# Editing a nanobody against ZapA

We started with a 120-residue nanobody set against a largely helical surface of the cell division protein ZapA from Cytophagia. Every structure and binding effect described here was inferred by computation, and none was measured.

Target sequence: MSQKLPCNIILGIQALALKVQPEEEFCVRKAAKLVNELVKYYEKKTNQTDPGTVMAMVALDLAMCGIKFDNELDEHLHQTQTKNSELLELINSFSN

Starting nanobody: QVKLQQSGGGLVQPGGSLRLSCAASESISSFRAMGWYRQAPGNQRELVATILSFGLANYADSVKGRFTISRDNAKNTVYLQMNNLEPGDTAVYYCNLDRMVAGGDSEDYWGQGTQVTVSS

Predicted structure:
Amino acid sequence: MSQKLPCNIILGIQALALKVQPEEEFCVRKAAKLVNELVKYYEKKTNQTDPGTVMAMVALDLAMCGIKFDNELDEHLHQTQTKNSELLELINSFSN
Amino acid sequence: QVKLQQSGGGLVQPGGSLRLSCAASESISSFRAMGWYRQAPGNQRELVATILSFGLANYADSVKGRFTISRDNAKNTVYLQMNNLEPGDTAVYYCNLDRMVAGGDSEDYWGQGTQVTVSS
Repeated sequence: MSQKLPCNIILGIQALALKVQPEEEFCVRKAAKLVNELVKYYEKKTNQTDPGTVMAMVALDLAMCGIKFDNELDEHLHQTQTKNSELLELINSFSN
Repeated sequence: QVKLQQSGGGLVQPGGSLRLSCAASESISSFRAMGWYRQAPGNQRELVATILSFGLANYADSVKGRFTISRDNAKNTVYLQMNNLEPGDTAVYYCNLDRMVAGGDSEDYWGQGTQVTVSS
């Protein structure tokens, strides 16, 4: 059983003490960095300093990005399947 | 690269209304924040209003209830409706579109500026 690593991060003003699998540590730290960059960005763009309000903006931004990414993946898979079917039909038309 | 073309503005009496427009040469849906800033002579440029890509609008205290920021993604245009104008609103108004860059900073694009003058 692999040993979990301590991973202490700060999101805005909130500290979190985590224990993570070694393969997760890079992603967790990079995610924390992104969250804090978005906090800085939205504080500046809205002149809002309330930590809860800014974090709500950050959460919405990231959730929308995740949903848009999922929709784009579904569209790409559909387009790829359609193109693959068209290519297979073309290839099969030559075999006869 | 991104070009912003402003229109509207001019001279108006106190209590009057104006609508500013800012047309972008690219889709405005690709920007995280859109906004209006103003600069009066001898002052620094100050934030008037912003609208975030997900629709949240924010206003300077001095314009709340009088100004409304909006956008039309189909026309790639950002608007500022200014009602109940006061002499203190006299300034050059600039539209701004931006994207976040590394470190939480912004890559800003600015319009050419539009004079608004409120005089009795």

Numbering runs sequentially along each chain, with no antibody scheme, and all edits were made to the nanobody.

In the starting model, the nanobody's CDR2 laid Leu52, Phe54 and Leu56 across a mostly hydrophobic patch formed by the target's Tyr42, Thr46, Met57, Leu60 and Met64. From CDR1, Arg32 formed a salt bridge with the target's Asp61. CDR3 gathered around the target's Tyr41, while its aspartates paired with the target's Lys40 and Lys45.

## Round 1: Leu52 to Phe and Asp98 to Ile

Together, these edits fell far short of the starting design in silico. Leu52 had rested against the target's Tyr42 and Thr46, while Asp98 had hydrogen-bonded to its Tyr41 and paired with its Lys45. Isoleucine can make neither side-chain bond, and phenylalanine needs more room than leucine. The model found no reliable placement, however, so we could not assign the blame.

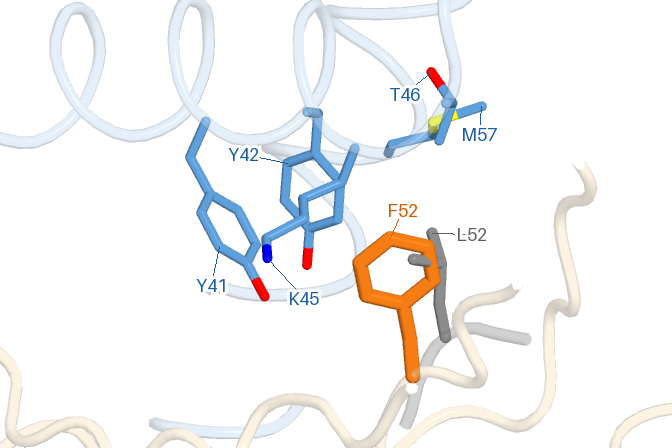
Leu52 to Phe near the target's Tyr42, Thr46 and Met57, with the old side chain gray, the new one orange and target residues blue. In every panel, a dashed line is a polar contact in that particular model; the text goes by what most predictions agree on, which may be fewer bonds.

## Round 2: Ala102 to Phe

Predicted binding was essentially unchanged. In CDR3, Ala102 had only grazed the target's Glu37, whereas the ring reached its Leu34 and Leu38. Meanwhile, the nanobody's Gly103 lost its backbone hydrogen bonds and Asp105 lost its salt bridge to the target's Lys40. Gains and losses may have cancelled, and we kept the starting design.

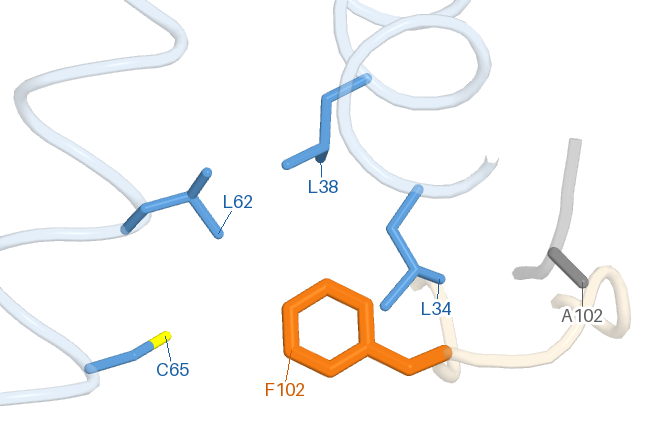
Ala102 to Phe near the target's Leu34 and Leu38, with the old binder laid onto the new pose.

## Round 3: Asn58 to Leu

This CDR2 edit gave stronger predicted binding and became the running best. Both side chains lay against the target's Thr46, and leucine may have suited that threonine's methyl group better than a polar amide did. Contacts elsewhere were both gained and lost, so they offered no clean explanation.

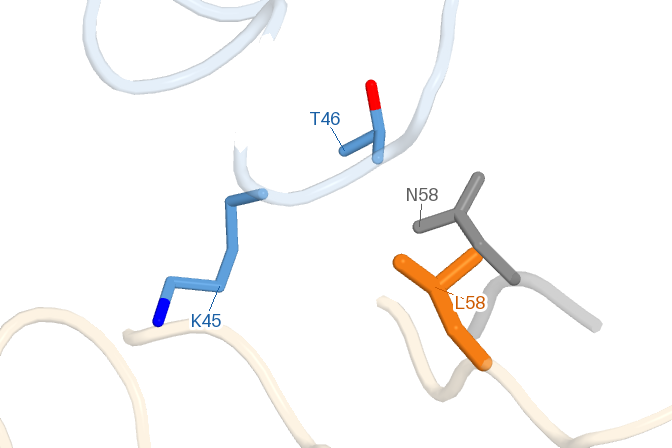
Asn58 to Leu beside the target's Lys45 and Thr46.

## Round 4: Leu58 to Ile and Gly104 to Ala

The pair underperformed the running best in silico and was dropped. Ile58 still touched the target's Thr46. Where Gly104 had made only glancing contact, alanine met the target's Glu37 and formed a backbone hydrogen bond to its Lys44. But the neighbouring Asp105 lost its salt bridges to the target's Lys40 and Lys44. Replacing a flexible glycine may have reshaped CDR3, although the isoleucine could also have been responsible.

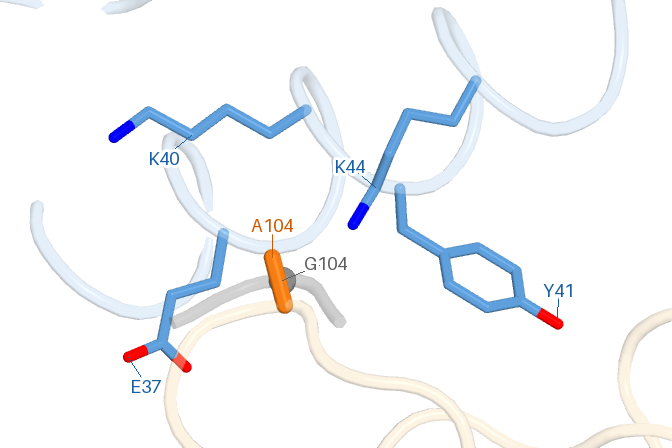
Gly104 to Ala among the target's Glu37, Lys40, Tyr41 and Lys44.

## Round 5: Asp98 to Ser

The serine variant was expected to be a stronger binder, and we carried it forward. It gave up the salt bridge to the target's Lys45, but kept a hydrogen bond to the target's Tyr41 and added another involving the backbone. The lysine now lay against Ser98 and hydrogen-bonded to the nanobody's Tyr37. Burying a charge is costly, so a small neutral hydroxyl may have fitted here more comfortably.

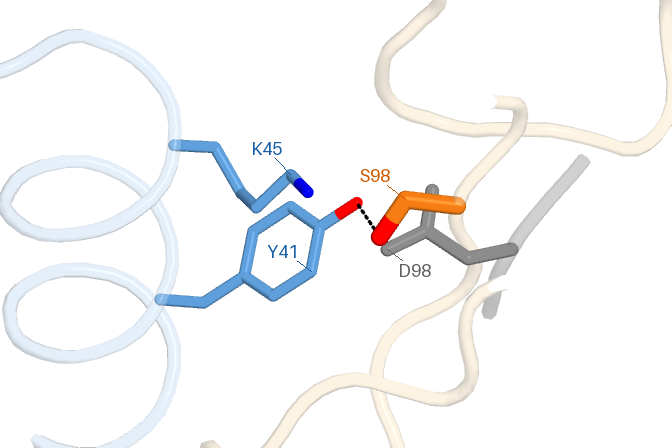
Asp98 to Ser with the target's Tyr41 and Lys45.

## Round 6: Thr50 to Ile and Ser106 to Gly

These edits made no real difference in silico and were set aside. Thr50 had touched the target's Thr46, and isoleucine leaned on its Lys45 instead. Glycine largely gave up the contact Ser106 had made with the target's Tyr41, while the nanobody's Asp105 regained its salt bridge to the target's Lys44. It looked like an even trade.

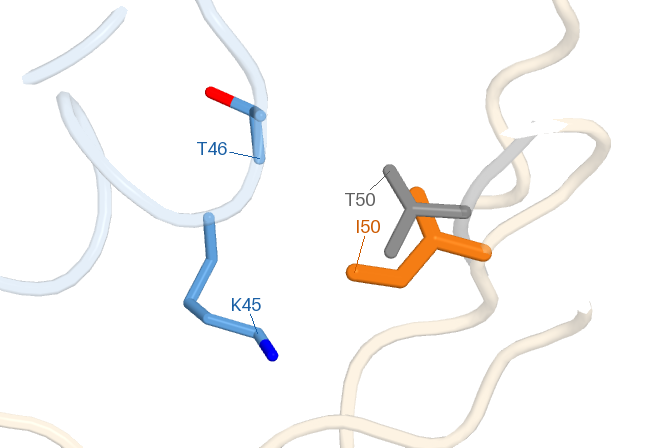
Thr50 to Ile beside the target's Lys45 and Thr46.

## Round 7: Met100 to Phe and Ala102 to Phe

With both rings in CDR3, the design outperformed the running best in silico and replaced it. Phe100 kept methionine's contacts with the target's Glu37, Leu38 and Tyr41 and extended to its Leu34. Ala102 had held no steady contact, but Phe102 lay along the target's Lys30, Lys33, Leu34 and Glu37.

Aromatic rings can cover both exposed leucines and the hydrocarbon stems of charged residues, which plausibly explained the gain. Phe102 alone had been neutral in an earlier background, but Phe100 was never tried alone, so the credit belonged to the pair.

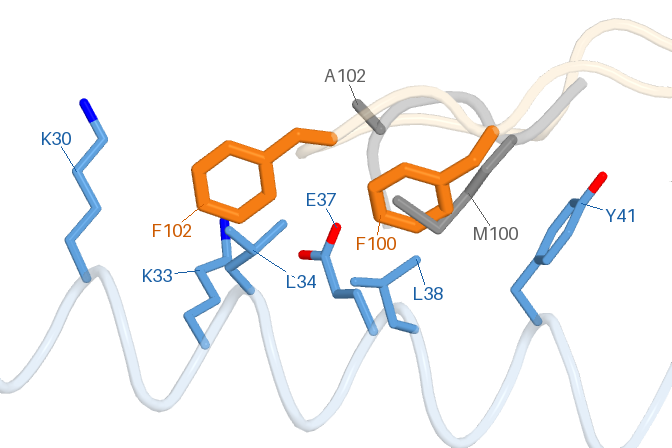
Met100 to Phe and Ala102 to Phe along the target's Lys30, Lys33, Leu34, Glu37, Leu38 and Tyr41.

## Round 8: Leu52 to Phe

On its own, this edit weakened predicted binding, so leucine stayed. The ring retained contact with the target's Tyr42, Thr46 and Met57 and also reached its Lys45. Yet the nanobody's Thr50 came off the target's Thr46, and Leu58 came off its Gln48. The extra bulk may have nudged those CDR2 neighbours away.

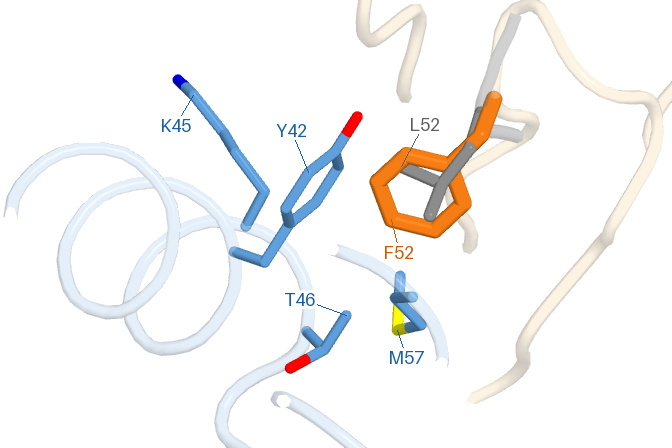
Leu52 to Phe among the target's Tyr42, Lys45, Thr46 and Met57.

## Round 9: Arg32 to Ile and Ser98 to Asn

Predicted binding was far weaker, and we discarded the pair. Arg32 had lain against the target's Tyr41 and paired with its Asp61, a salt bridge isoleucine cannot form. Asparagine brought a larger group to the spot where Ser98 had hydrogen-bonded to that same tyrosine. Either could have mattered, and without a trustworthy model of the complex, contacts could not settle it.

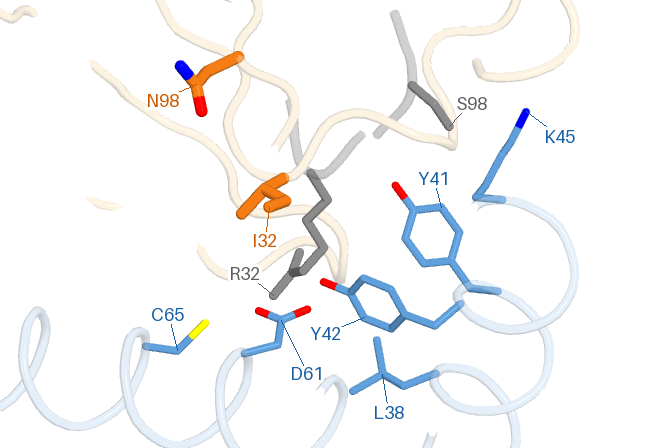
Arg32 to Ile and Ser98 to Asn near the target's Tyr41, Lys45 and Asp61.

## Round 10: Phe100 to Pro

Proline made for a weaker expected binder and was not kept. It still touched the target's Leu38 and Tyr41, but no longer reached its Leu34 or Glu37. The nanobody's Arg99 gained a backbone hydrogen bond to the target's Tyr41, apparently too little to offset the lost coverage. Proline's rigid backbone may also have constrained CDR3.

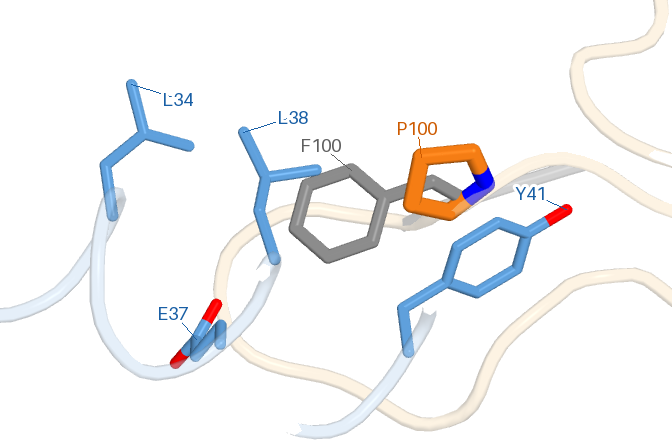
Phe100 to Pro against the target's Leu34, Glu37, Leu38 and Tyr41.

## Round 11: Asp108 to Glu

In silico, this design was level with the running best, which stayed. Both acids formed a salt bridge with the target's Lys45, and with glutamate the nanobody's Tyr37 also hydrogen-bonded to that lysine. A flexible lysine could presumably meet either length of side chain.

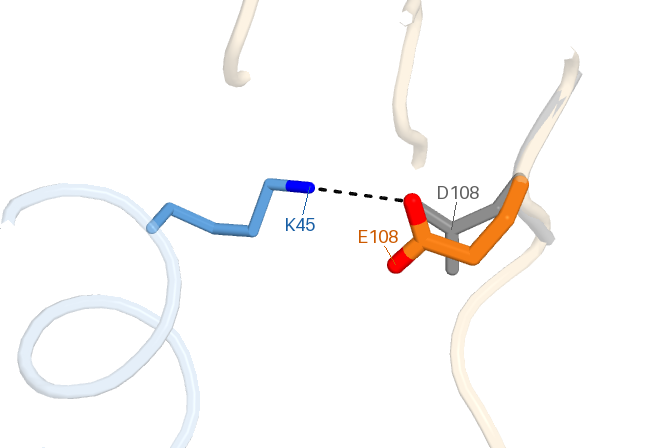
Asp108 to Glu beside the target's Lys45.

## Round 12: Leu52 to Ile and Phe102 to Val

Here predicted binding weakened, and neither edit went forward. Ile52 held the target's Tyr42 and Thr46 but lost its Met57. Val102 merely brushed the target's Leu34 and Glu37, leaving the stretch back to its Lys30 uncovered. Both replacements branch close to the backbone and reached less of the target, though we could not separate their effects.

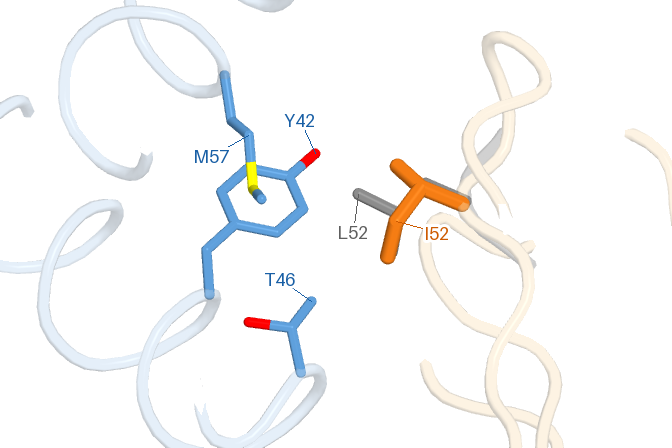
Leu52 to Ile near the target's Tyr42, Thr46 and Met57.

## Round 13: Phe54 to Ile

The edit left expected binding about where it was, and we retained phenylalanine. Isoleucine preserved the contacts with the target's Met57, Leu60 and Met64, while exchanging its Tyr42 for its Asp61. This patch seemed to need hydrophobic cover without requiring an aromatic ring.

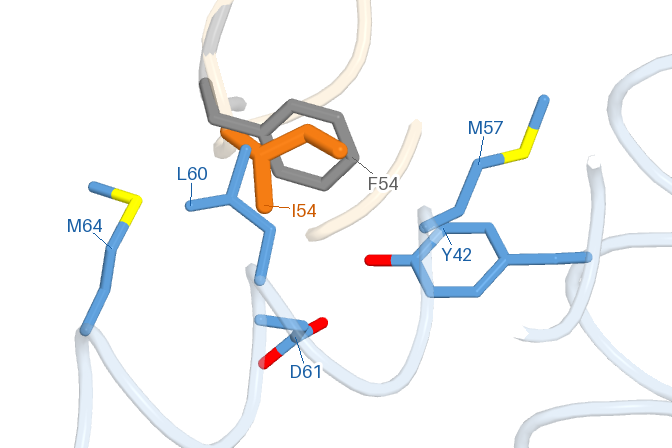
Phe54 to Ile among the target's Tyr42, Met57, Leu60, Asp61 and Met64.

## Round 14: Ala33 to Met and Arg99 to Val

This combination underperformed in silico and was dropped. In CDR1, Ala33 had sat against the target's Tyr41 and Lys45, and methionine spread onto its Tyr42 and Thr46 too. However, the nanobody's Thr50 and Leu52 lost the target's Thr46, and its framework Leu47 lost the target's Asn47. Position 99 only skimmed the target either way. Crowding by methionine was a plausible cause, but it was not tested separately.

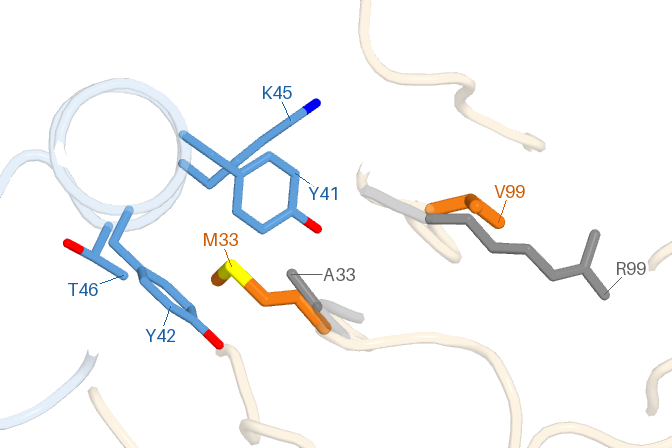
Ala33 to Met and Arg99 to Val near the target's Tyr41, Tyr42, Lys45 and Thr46.

## Round 15: Asn96 to Gln

We saw no appreciable change in predicted binding and kept asparagine. Both amides hydrogen-bonded to the target's Lys45, and nothing else was gained or lost. The extra methylene seemed easy to accommodate.

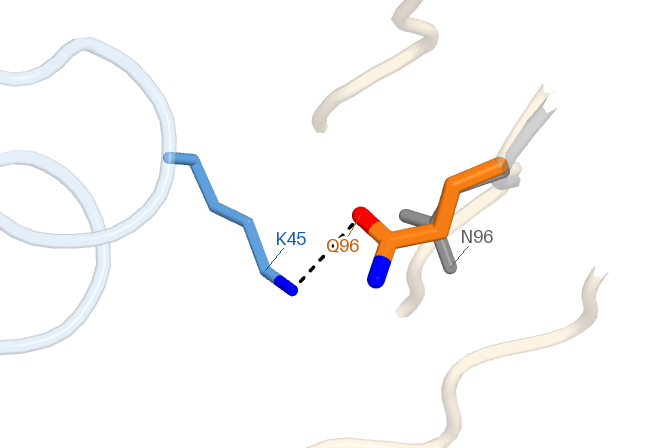
Asn96 to Gln beside the target's Lys45.

## Round 16: Leu52 to Trp

Tryptophan was expected to be a far weaker binder, so the running best stood. The large indole kept the target's Tyr42 and Thr46 and reached its Tyr41 and Lys45, but lost its Met57. The nanobody's Phe54 also lost that methionine, and Leu58 lost the target's Gln48. As with phenylalanine, added bulk appeared to disturb the fit of CDR2.

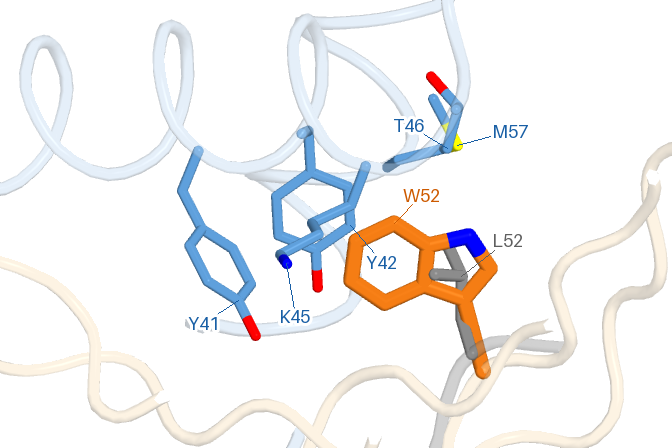
Leu52 to Trp among the target's Tyr41, Tyr42, Lys45, Thr46 and Met57.

## The final design

The best design came from round 7 and carried Asn58 to Leu, Asp98 to Ser, Met100 to Phe and Ala102 to Phe. It far outperformed the start in silico, although its predicted interface was only moderately confident.

Final sequence: QVKLQQSGGGLVQPGGSLRLSCAASESISSFRAMGWYRQAPGNQRELVATILSFGLALYADSVKGRFTISRDNAKNTVYLQMNNLEPGDTAVYYCNLSRFVFGGDSEDYWGQGTQVTVSS

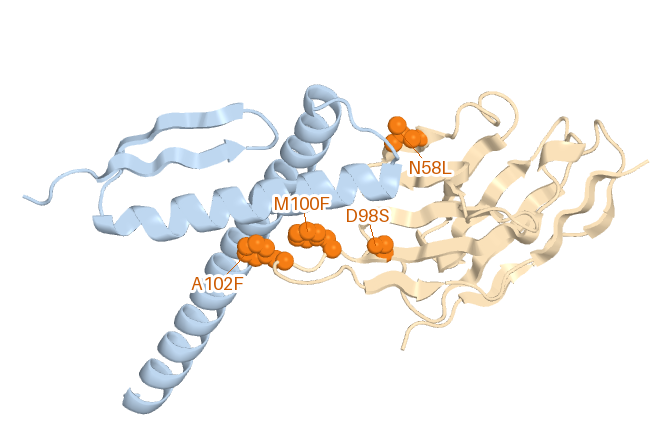
The whole final complex, with the target pale blue, the nanobody pale orange and the side chains changed from the start as orange spheres.

## What this target wants from a binder

The predictions favored hydrophobic cover on either side of a polar centre. On one side, phenylalanines at nanobody positions 100 and 102 together covered the target's helix from Lys30 to Tyr41. On the other, the CDR2 patch favored leucine at 52 and 58 and accepted phenylalanine or isoleucine at 54.

At the centre, the target's Tyr41 and Lys45 were best served by a small serine at nanobody position 98, with either amide at 96 and either acid at 108. The best design also retained the small Ala33, and Arg32 paired with the target's Asp61, although neither was edited alone.

The predictions argued against aromatic bulk at nanobody position 52 and proline at 100, and less directly against shrinking 102 or enlarging 33 or 98. Above all, they favored side chains that covered more of the target while leaving their neighbours well seated.